The starting design is an antibody Fv, made of a heavy (VH) and a light (VL) variable domain, set against an NAD(P)H-binding protein from Mycobacteriales. All structures and binding effects described here are computed, not measured.

Target: MSTITIIGGHGKVALLAAPLLVEAGHTVRSVIRKEEQAADVEATGAQAVVADVEKLDEQGIAEVLAGSDAVVWSAGVGGGDDERTWALDRDAAIRTMDATRAAGIRRFIMVSFYGSRLVDGKFPGVEEGEGMYAYFNAKAQADDYLRIKSGLDWTVLGQS

Starting design: VH: QVQLVQSGAEVKKPGASVKVSCKASGYVFINYIISWVRQAPGQGIEWMGWIYALRGRTNYAQKVQGRVTMTTDRSTSTAYMDLRSLRSDDTAVYYCARGKIIIDGNRIRPSYGGVWGQGTTVTVSS VL: DVVMTQSPLSLPVTLGQPASISCRSSQSLLDSDGDNYLNWFQQRPGQSPRRLIYKASYRVSGVPDRFSGSGSGTDFTLKISRVEAEDVGFYYCMQDLQEPATFGGGTKVEIK

Backbone model:
Amino acid sequence: MSTITIIGGHGKVALLAAPLLVEAGHTVRSVIRKEEQAADVEATGAQAVVADVEKLDEQGIAEVLAGSDAVVWSAGVGGGDDERTWALDRDAAIRTMDATRAAGIRRFIMVSFYGSRLVDGKFPGVEEGEGMYAYFNAKAQADDYLRIKSGLDWTVLGQS
Amino acid sequence: QVQLVQSGAEVKKPGASVKVSCKASGYVFINYIISWVRQAPGQGIEWMGWIYALRGRTNYAQKVQGRVTMTTDRSTSTAYMDLRSLRSDDTAVYYCARGKIIIDGNRIRPSYGGVWGQGTTVTVSS
Amino acid sequence: DVVMTQSPLSLPVTLGQPASISCRSSQSLLDSDGDNYLNWFQQRPGQSPRRLIYKASYRVSGVPDRFSGSGSGTDFTLKISRVEAEDVGFYYCMQDLQEPATFGGGTKVEIK
């Protein structure tokens, strides 16, 4: 039995995963940006924590994570806003990894895309200026940081 | 089935203390904030403070700072509000309320839209 | 502290008629996120308060649609489109943008 905190707790993956984790005997804390999302989260058996991690520094994120045994990153812009994709999918994800380590929490699970990797500092097969460049590179850079520099017990889950 | 059940009415003399309990059920107690408010006879609602058991944090209204202590007992899922050096103007109905945790910048604060206790009447008279 | 001023203090209404309650704050309740942190609570006789409206205009689940909230910044309104007997009691606005959370003085709604 563990306390699992899901960042991006109102997302499609998180809403599907939360009831399975609760059924398995875990306490699930789902982090949502807006209080009005709480009902959907609570219907899964998870507990809502209201925080916009994109707007928090490392200390603020540590308050969100307090009491967790594991952290799941399931947040993302979902396309269409390159500036926000860099700010959320890369920068806030890395800040959350750092906050996880600073809080003494070792287990970190990243929900990412299949084939996420960097070759010569870039995600291969997409060029700057293409519509998916920010998405692939932001996530790949965050995943690379998780694997190489975070110092966490990581798992990266790829979805198609 | 989230419930907050408060202790019974109390009659006290000025200078005494009162400790009101708020027993929680139906949820993971330490993951929510318990706020305390009071309502004097024929008057509006006044915030007194809150406690976040997981982090051991409290925040007290300035008007009662130094006279109030808010605590929890995790083993019984019970929050307590201890008000000392009672005065006649402390006569009120005291409510506990469960709040979701809101992290806003570097501050923790509760929501107030959750379940409230049934209230505890405290009468301070000589 | 943010001062919340309600009017009227007493509101006698006829069943089936509309009712309107005003709330003014001493500071803007509009946050940088674009939301107004103004709540409306109902307290029926002998009961604890319950929230009806949050963020100025969002109705809490299970609250009848005859209740609506509006306003922005410092001026807010709660409306009951057709008052029913069960709506008797006190109504309070409350801000939760600035700590400490503060309540208005209340409006008593009663059937005349």
């Amino acid at each position: 039995m563990s306390t699992i905190t899901i960042i991006g707790g109102h997302g499609k993956v998180a809403l599907l995963a939360a009831p399975l984790l609760v059924e398995a005997g875990h306490t699930v804390r789902s982090v949502i940006r807006k209080e009005e999302q709480a009902a959907d989260v609570e219907a899964t058996g998870a507990q809502a924590v209201v925080a916009d991690v994109e707007k928090l520094d490392e200390q603020g994120i540590a308050e969100v994570l307090a009491g967790s045994d594991a952290v799941v990153w399931s947040a993302g812009v979902g396309g269409g806003d390159d500036e926000r994709t860099w700010a959320l999918d890369r920068d806030a994800a890395i800040r959350t990894m750092d906050a996880t380590r600073a809080a003494g929490i070792r287990r970190f699970i990243m929900v990412s895309f299949y084939g996420s990797r960097l070759v010569d500092g870039k995600f291969p097969g997409v060029e700057e200026g293409e519509g998916m460049y920010a998405y692939f590179n932001a996530k790949a850079q965050a995943d690379d940081y998780l694997r190489i520099k975070s110092g966490l017990d990581w798992t990266v889950l790829g979805q198609s | 089935q989230v419930q907050l059940v408060q202790s019974g009415a109390e009659v006290k003399k000025p200078g005494a203390s009162v400790k009101v309990s708020c027993k929680a059920s139906g949820y993971v107690f330490i993951n929510y904030i318990i706020s305390w408010v009071r309502q004097a006879p024929g008057q509006g609602i006044e915030w007194m403070g809150w406690i976040y058991a997981l982090r051991g944090r409290t925040n007290y209204a300035q008007k009662v700072q130094g006279r109030v202590t808010m605590t929890t007992d995790r083993s019984t899922s019970t929050a307590y509000m201890d008000l000392r050096s009672l005065r006649s103007d402390d006569t009120a109905v005291y409510y506990c309320a469960r709040g979701k945790i809101i992290i806003d910048g570097n501050r923790i604060r509760p929501s107030y839209g959750g379940v409230w206790g049934q209230g505890t009447t405290v009468t301070v008279s000589s | 502290d943010v001062v919340m001023t309600q009017s009227p203090l007493s509101l006698p209404v006829t069943l089936g008629q509309p009712a309107s309650i005003s709330c003014r704050s001493s500071q803007s309740l509009l946050d940088s996120d674009g939301d107004n942190y103004l709540n409306w609570f109902q307290q029926r006789p002998g009961q604890s308060p319950r929230r009806l409206i949050y963020k100025a205009s969002y109705r809490v689940s299970g609250v009848p649609d005859r209740f609506s909230g509006s306003g922005s910044g410092t001026d807010f309104t709660l409306k009951i489109s057709r008052v029913e007997a069960e709506d008797v009691g006190f109504y309070y606005c409350m801000q939760d943008l600035q700590e400490p959370a503060t309540f208005g003085g209340g409006t008593k709604v009663e059937i005349k």

Residues are numbered sequentially along each chain. In CDR-H3, VH I101 and I103 form backbone hydrogen bonds with target strand residue V50, while VH I102 packs against it. VH N31 and Y32 meet target Q47. Salt bridges surround this center: VH R55 and R57 with target E63, VH K100 with target E42, VL R51 with target E35, and VL K55 with target E36.

Each step is compared with the reference, the best design so far, which is initially the starting design.

## Step 1: VH 32

VH Y32→F is computed to be strongly unfavorable. The CDR-H1 tyrosine packs against target Q47, and without its hydroxyl the Fv has no reliable placement. The hydroxyl may matter to the loop or its polar surroundings, but the contacts do not show how.

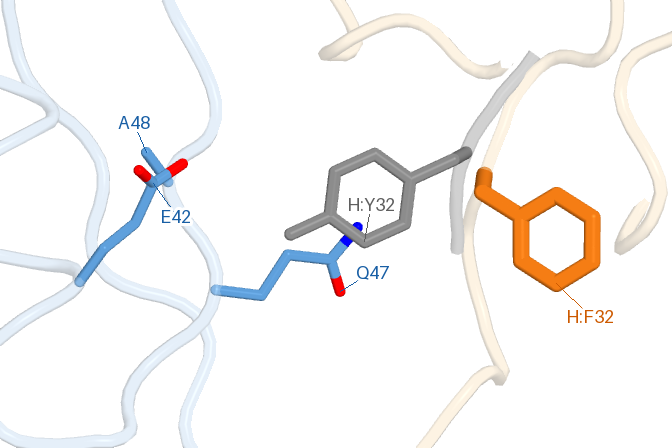
VH Y32→F near target E42, Q47 and A48, with the old side chain gray, the new one orange and target residues blue. Each close-up shows one of several predicted models, with close polar atoms joined by dashes; only those that persist from model to model count as bonds in the text.

## Step 2: VH 28 and 55, VL 54 and 58

VH V28→L/R55→S with VL Y54→N/Y58→K is predicted to destabilize the complex severely. Serine cannot reproduce the salt bridge from VH R55 to target E63, and asparagine offers less surface than VL Y54 lays against target E36. The other two positions make only glancing contact. No dependable binding mode emerges, and no single mutation can be blamed.

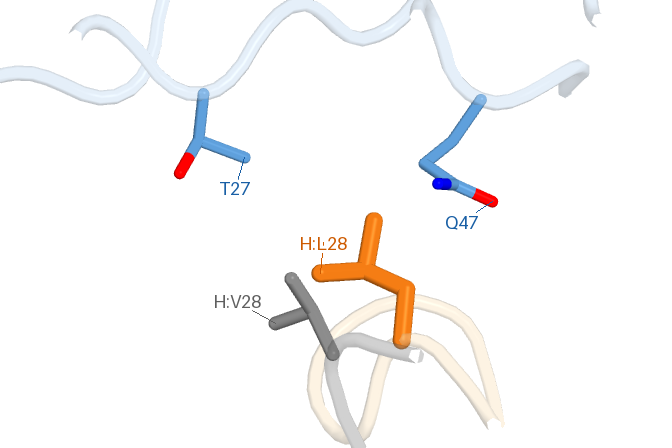
VH V28→L beside target T27 and Q47.

## Step 3: VH 32, 101, 105 and 108

VH Y32→L/I101→L/G105→F/I108→H comes out far behind in the prediction. The set alters the packing on target Q47 and E63, changes a residue paired with target V50, and puts a ring where glycine skims target L56 and G60. Any of these could explain why the complex is no longer modelled with confidence.

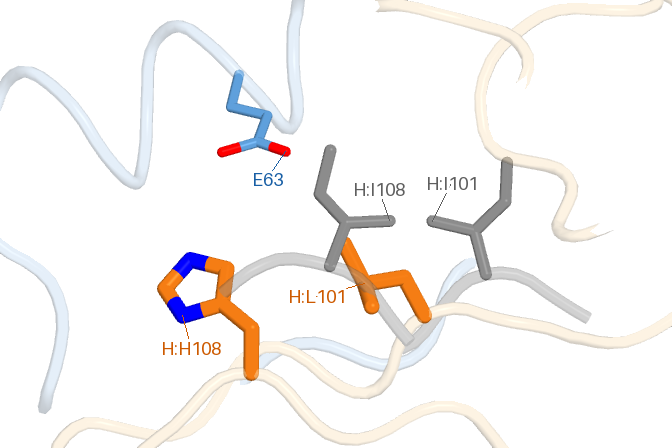
VH I101→L/I108→H with target E63.

## Step 4: VL 96

VL D96→S is predicted to be beneficial and becomes the reference. Neither residue at this CDR-L3 position makes steady contact with the target, and VH I103 loses its packing on target A51, so the contacts do not explain the gain. Removing a negative charge may ease the approach to an acidic surface.

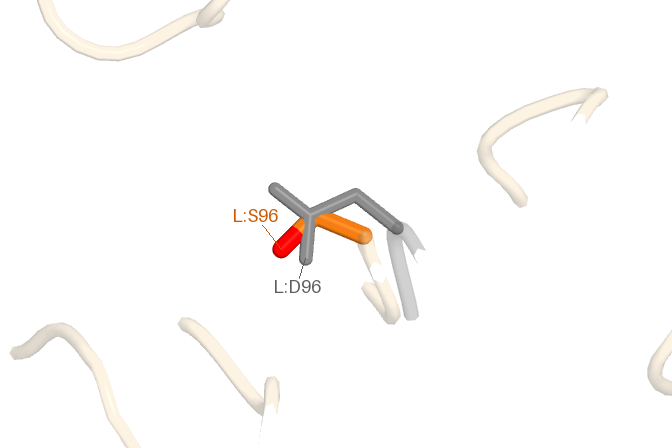
VL D96→S, with no target residue close enough to draw.

## Step 5: VH 101 and 106, VL 54 and 55

VH I101→W/N106→H with VL Y54→K/K55→H is predicted to diminish binding sharply, leaving the Fv's position uncertain. In the reference, VH I101 packs on target V49, where tryptophan may be too bulky. The VL mutations replace both a ring and a salt-bridging lysine at target E36, so several causes are possible.

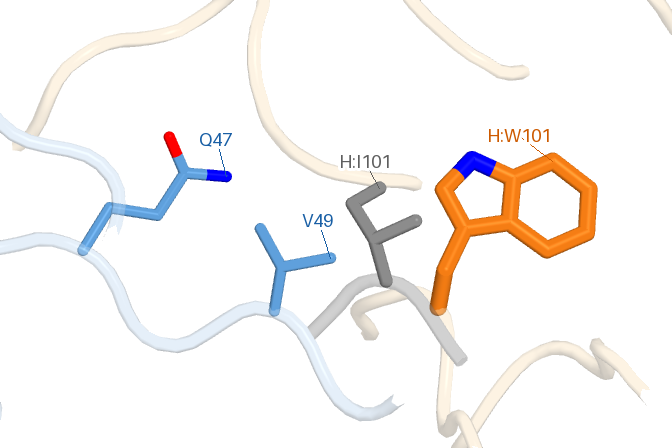
VH I101→W near target Q47 and V49, with the variant laid onto the reference pose.

## Step 6: VH 28

VH V28→T is predicted to be neutral. Valine only brushes target T27, whereas the similarly sized threonine hydrogen-bonds to target Q47. VH L54 also gains packing on target G67. A new hydrogen bond may do little more than replace one to water, and the reference keeps valine.

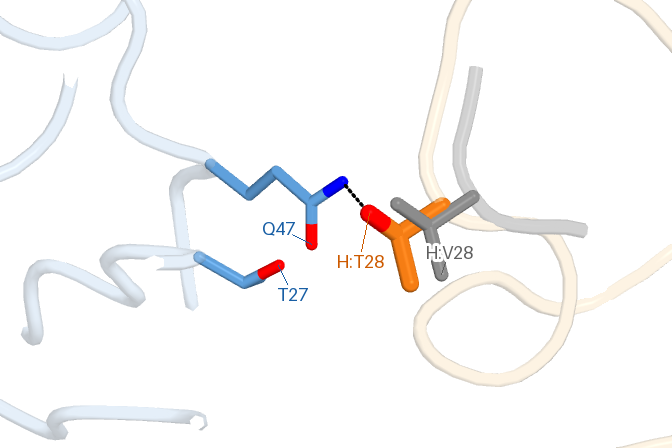
VH V28→T beside target T27 and Q47.

## Step 7: VH 106

VH N106→H comes out level in the prediction and is not retained. Both residues pack on target Q59, and histidine trades a hydrogen bond to the target G60 backbone for one to target D57. This mutation alone therefore does not account for step 5.

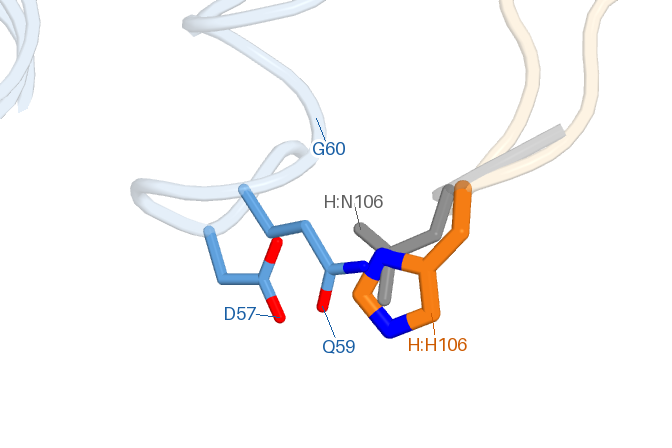
VH N106→H among target D57, Q59 and G60.

## Step 8: VH 111

VH S111→D is predicted to be highly deleterious. The CDR-H3 serine lies at the edge of contact with target E35, and the aspartate variant finds no convincing placement. Repulsion between neighboring carboxylates is the likely reason.

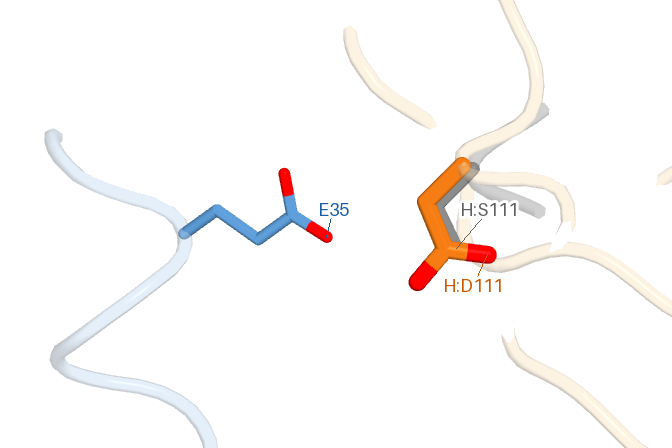
VH S111→D next to target E35.

## Step 9: VL 54

VL Y54→R is computed to be unfavorable. Arginine preserves this framework position's packing on target E36 and adds a salt bridge, while VL D35 no longer sits near that like charge. VH V28 gains packing on target Q47, but VH N31 loses its backbone hydrogen bond there. Since VL K55 already pairs with target E36, another cation may be worth less than the ring it replaces.

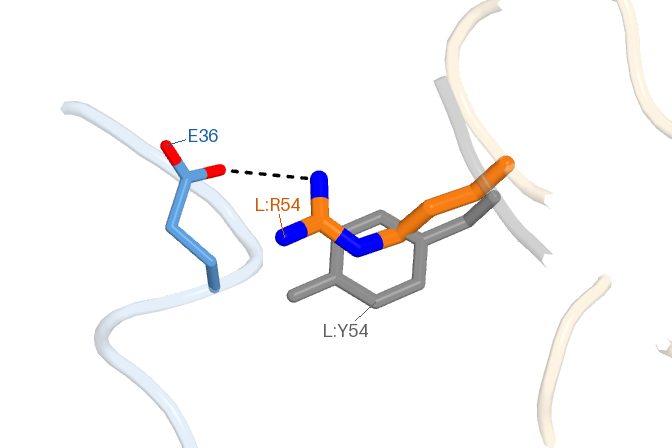
VL Y54→R against target E36.

## Step 10: VH 31, 55 and 103, VL 55

VH N31→Q/R55→F/I103→T with VL K55→D comes out well behind in the prediction, with no trustworthy arrangement of the complex. The set removes a cation from target E63 and reverses the charge facing target E36. It also shrinks the isoleucine packed among target L56, E63 and V64 and lengthens the amide bonded to target R29 and Q47. These effects cannot be separated.

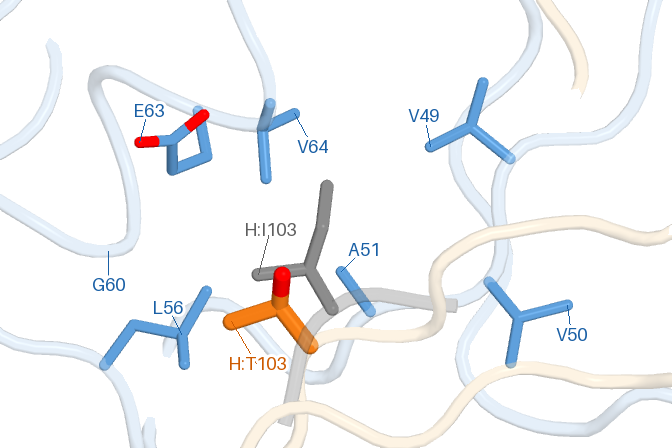
VH I103→T near target V50, L56, E63 and V64, with the variant laid onto the reference pose.

## Step 11: VH 31

VH N31→F is predicted to boost binding and is carried forward. Asparagine's side-chain hydrogen bonds to target R29 and Q47 give way to ring packing across target T3, T27, R29 and G67, while the backbone bond to Q47 survives. Threonine methyl groups and the arginine's hydrocarbon stem plausibly make a good shelf for a flat ring. Elsewhere, VH L54 packs on target G67 and VH S111 bonds to target E35, although VH I103 loses target L56.

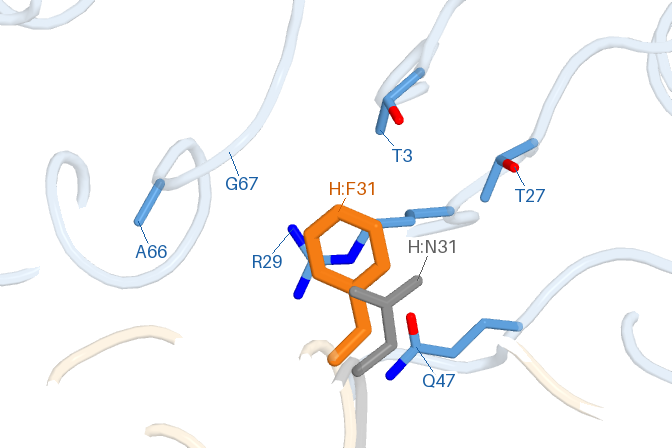
VH N31→F with target T3, T27, R29, Q47 and G67.

## Step 12: VH 108

VH I108→K is predicted to destabilize the complex greatly. Packing on target E63 becomes a salt bridge, but VH F31, L54 and R55 lose packing on target T27, G67 and A66, respectively. With VH R55 and R57 already serving this glutamate, the added charge may unsettle the fit.

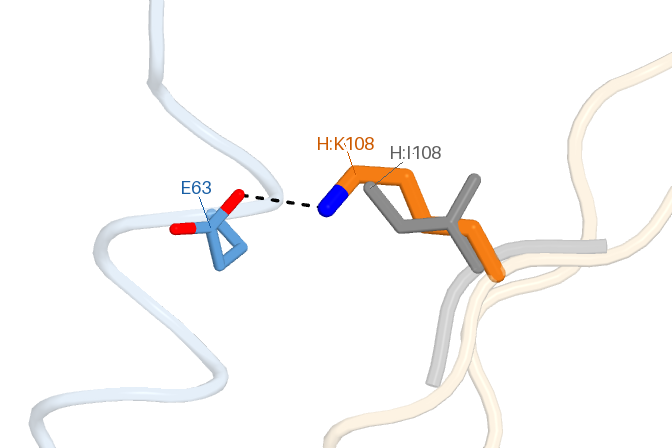
VH I108→K beside target E63.

## Step 13: VH 28

VH V28→W is computed to be markedly unfavorable. Tryptophan packs on and hydrogen-bonds to target T27, which valine only grazes, so the contacts do not explain the loss. Since threonine is tolerated in step 6, the position may prefer a small side chain.

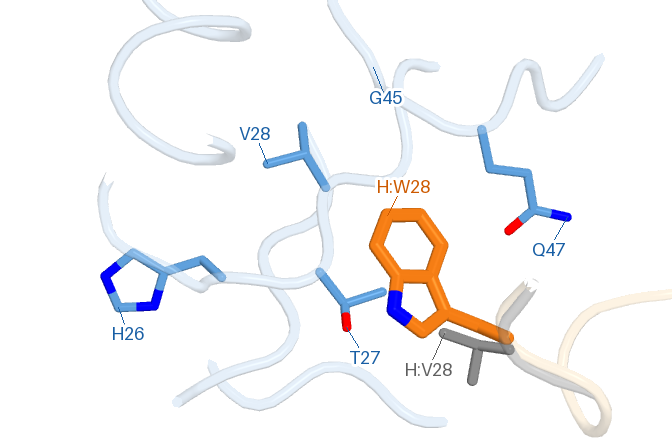
VH V28→W near target H26, T27 and Q47.

## Step 14: VH 28, 100 and 104, VL 60

VH V28→T/K100→I/D104→K with VL V60→Q comes out ahead in the prediction and becomes the reference. VH 100 gives up packing on target A38 and a salt bridge with target E42 to rest against strand residue A48. VH T28 bonds to target Q47, VH K104 lightly touches target L56, and VL Q60 makes no steady contact. VH I103 regains target L56, VH F31 loses its backbone bond to target Q47, and VL D35 is no longer close to target E36.

Nonpolar packing and the removal of an acid may both help. Only VH V28→T has been tried alone, with a neutral prediction in an earlier reference, so the credit belongs to the set.

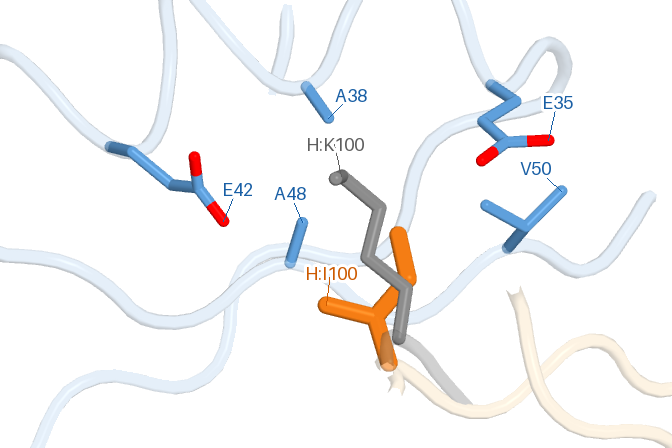
VH K100→I among target A38, E42, A48 and V50.

## Step 15: VH 100, 103 and 111, VL 58

VH I100→V/I103→L/S111→P with VL Y58→I is predicted to be strongly deleterious. The Fv shifts: VH 100 moves from target A48 to G60 and E63, while VH 103 leaves target L56, E63 and V64 for E35, though it still bonds to V50. The hydrogen bonds from VH S111 to target E35 and from VL Y58 to target E36 disappear. Those hydroxyls and the isoleucines' shapes may together hold the original orientation.

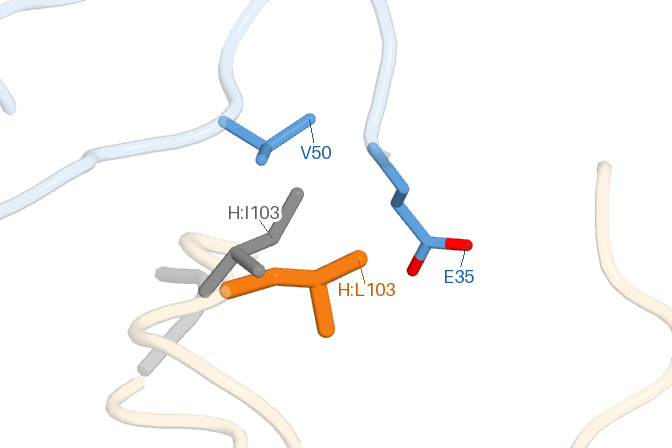
VH I103→L with target E35 and V50, with the old binder laid onto the new pose.

## Step 16: VH 53

VH A53→P is predicted to be neutral and is not adopted. Neither residue makes steady contact with the target. CDR-H2 appears to accommodate the more rigid proline, although VH R55 loses its packing on target A66.

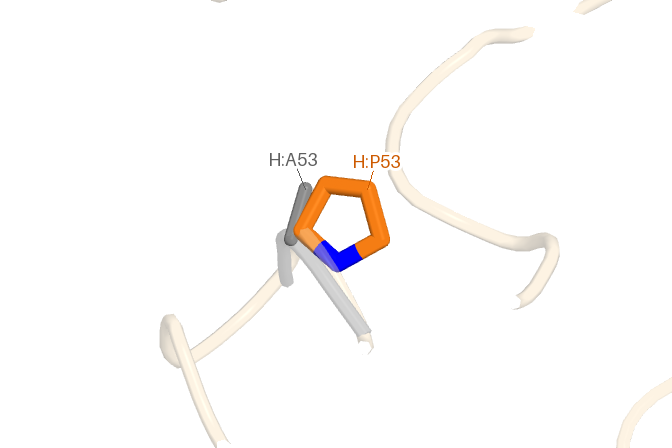
VH A53→P, with no target residue close enough to draw.

## Step 17: VH 52

VH Y52→F leaves predicted binding essentially unchanged, and the reference stands. Tyrosine just reaches target R29, while phenylalanine has no lasting contact. Unlike the hydroxyl at VH 32, this one seems dispensable.

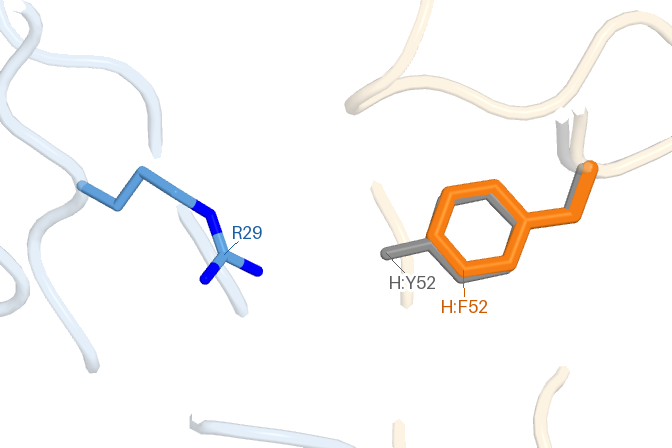
VH Y52→F near target R29.

## What the target wants

The best design is that of step 14, carrying VH V28→T/N31→F/K100→I/D104→K and VL V60→Q/D96→S. It comes out far ahead of the start in the prediction, with a confidently modelled interface.

Final design: VH: QVQLVQSGAEVKKPGASVKVSCKASGYTFIFYIISWVRQAPGQGIEWMGWIYALRGRTNYAQKVQGRVTMTTDRSTSTAYMDLRSLRSDDTAVYYCARGIIIIKGNRIRPSYGGVWGQGTTVTVSS VL: DVVMTQSPLSLPVTLGQPASISCRSSQSLLDSDGDNYLNWFQQRPGQSPRRLIYKASYRQSGVPDRFSGSGSGTDFTLKISRVEAEDVGFYYCMQSLQEPATFGGGTKVEIK

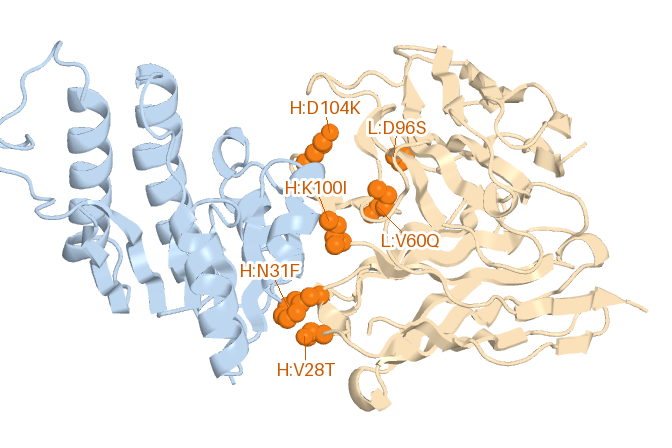
The final complex, with the target pale blue, the binder pale orange and side chains that differ from the start as orange spheres.

The predictions favor a nonpolar center, with isoleucines at VH 100 to 103 lying along target A48 to V50 and reaching L56 and V64, anchored by backbone hydrogen bonds to V50. Beside it, they favor phenylalanine at VH 31 over target T3, T27 and R29, with tyrosine at VH 32 and a small residue at VH 28 near target Q47.

Around the acidic rim, the favored design keeps VH R55 and R57 on target E63, VL R51 and VH S111 on target E35, and VL K55, Y54 and Y58 on target E36. The predictions favor serine over aspartate at VH 111 and VL 96. They argue against tryptophan at VH 28, and against replacing packing residues at VH 108 or VL 54 with cations aimed at glutamates that already have partners.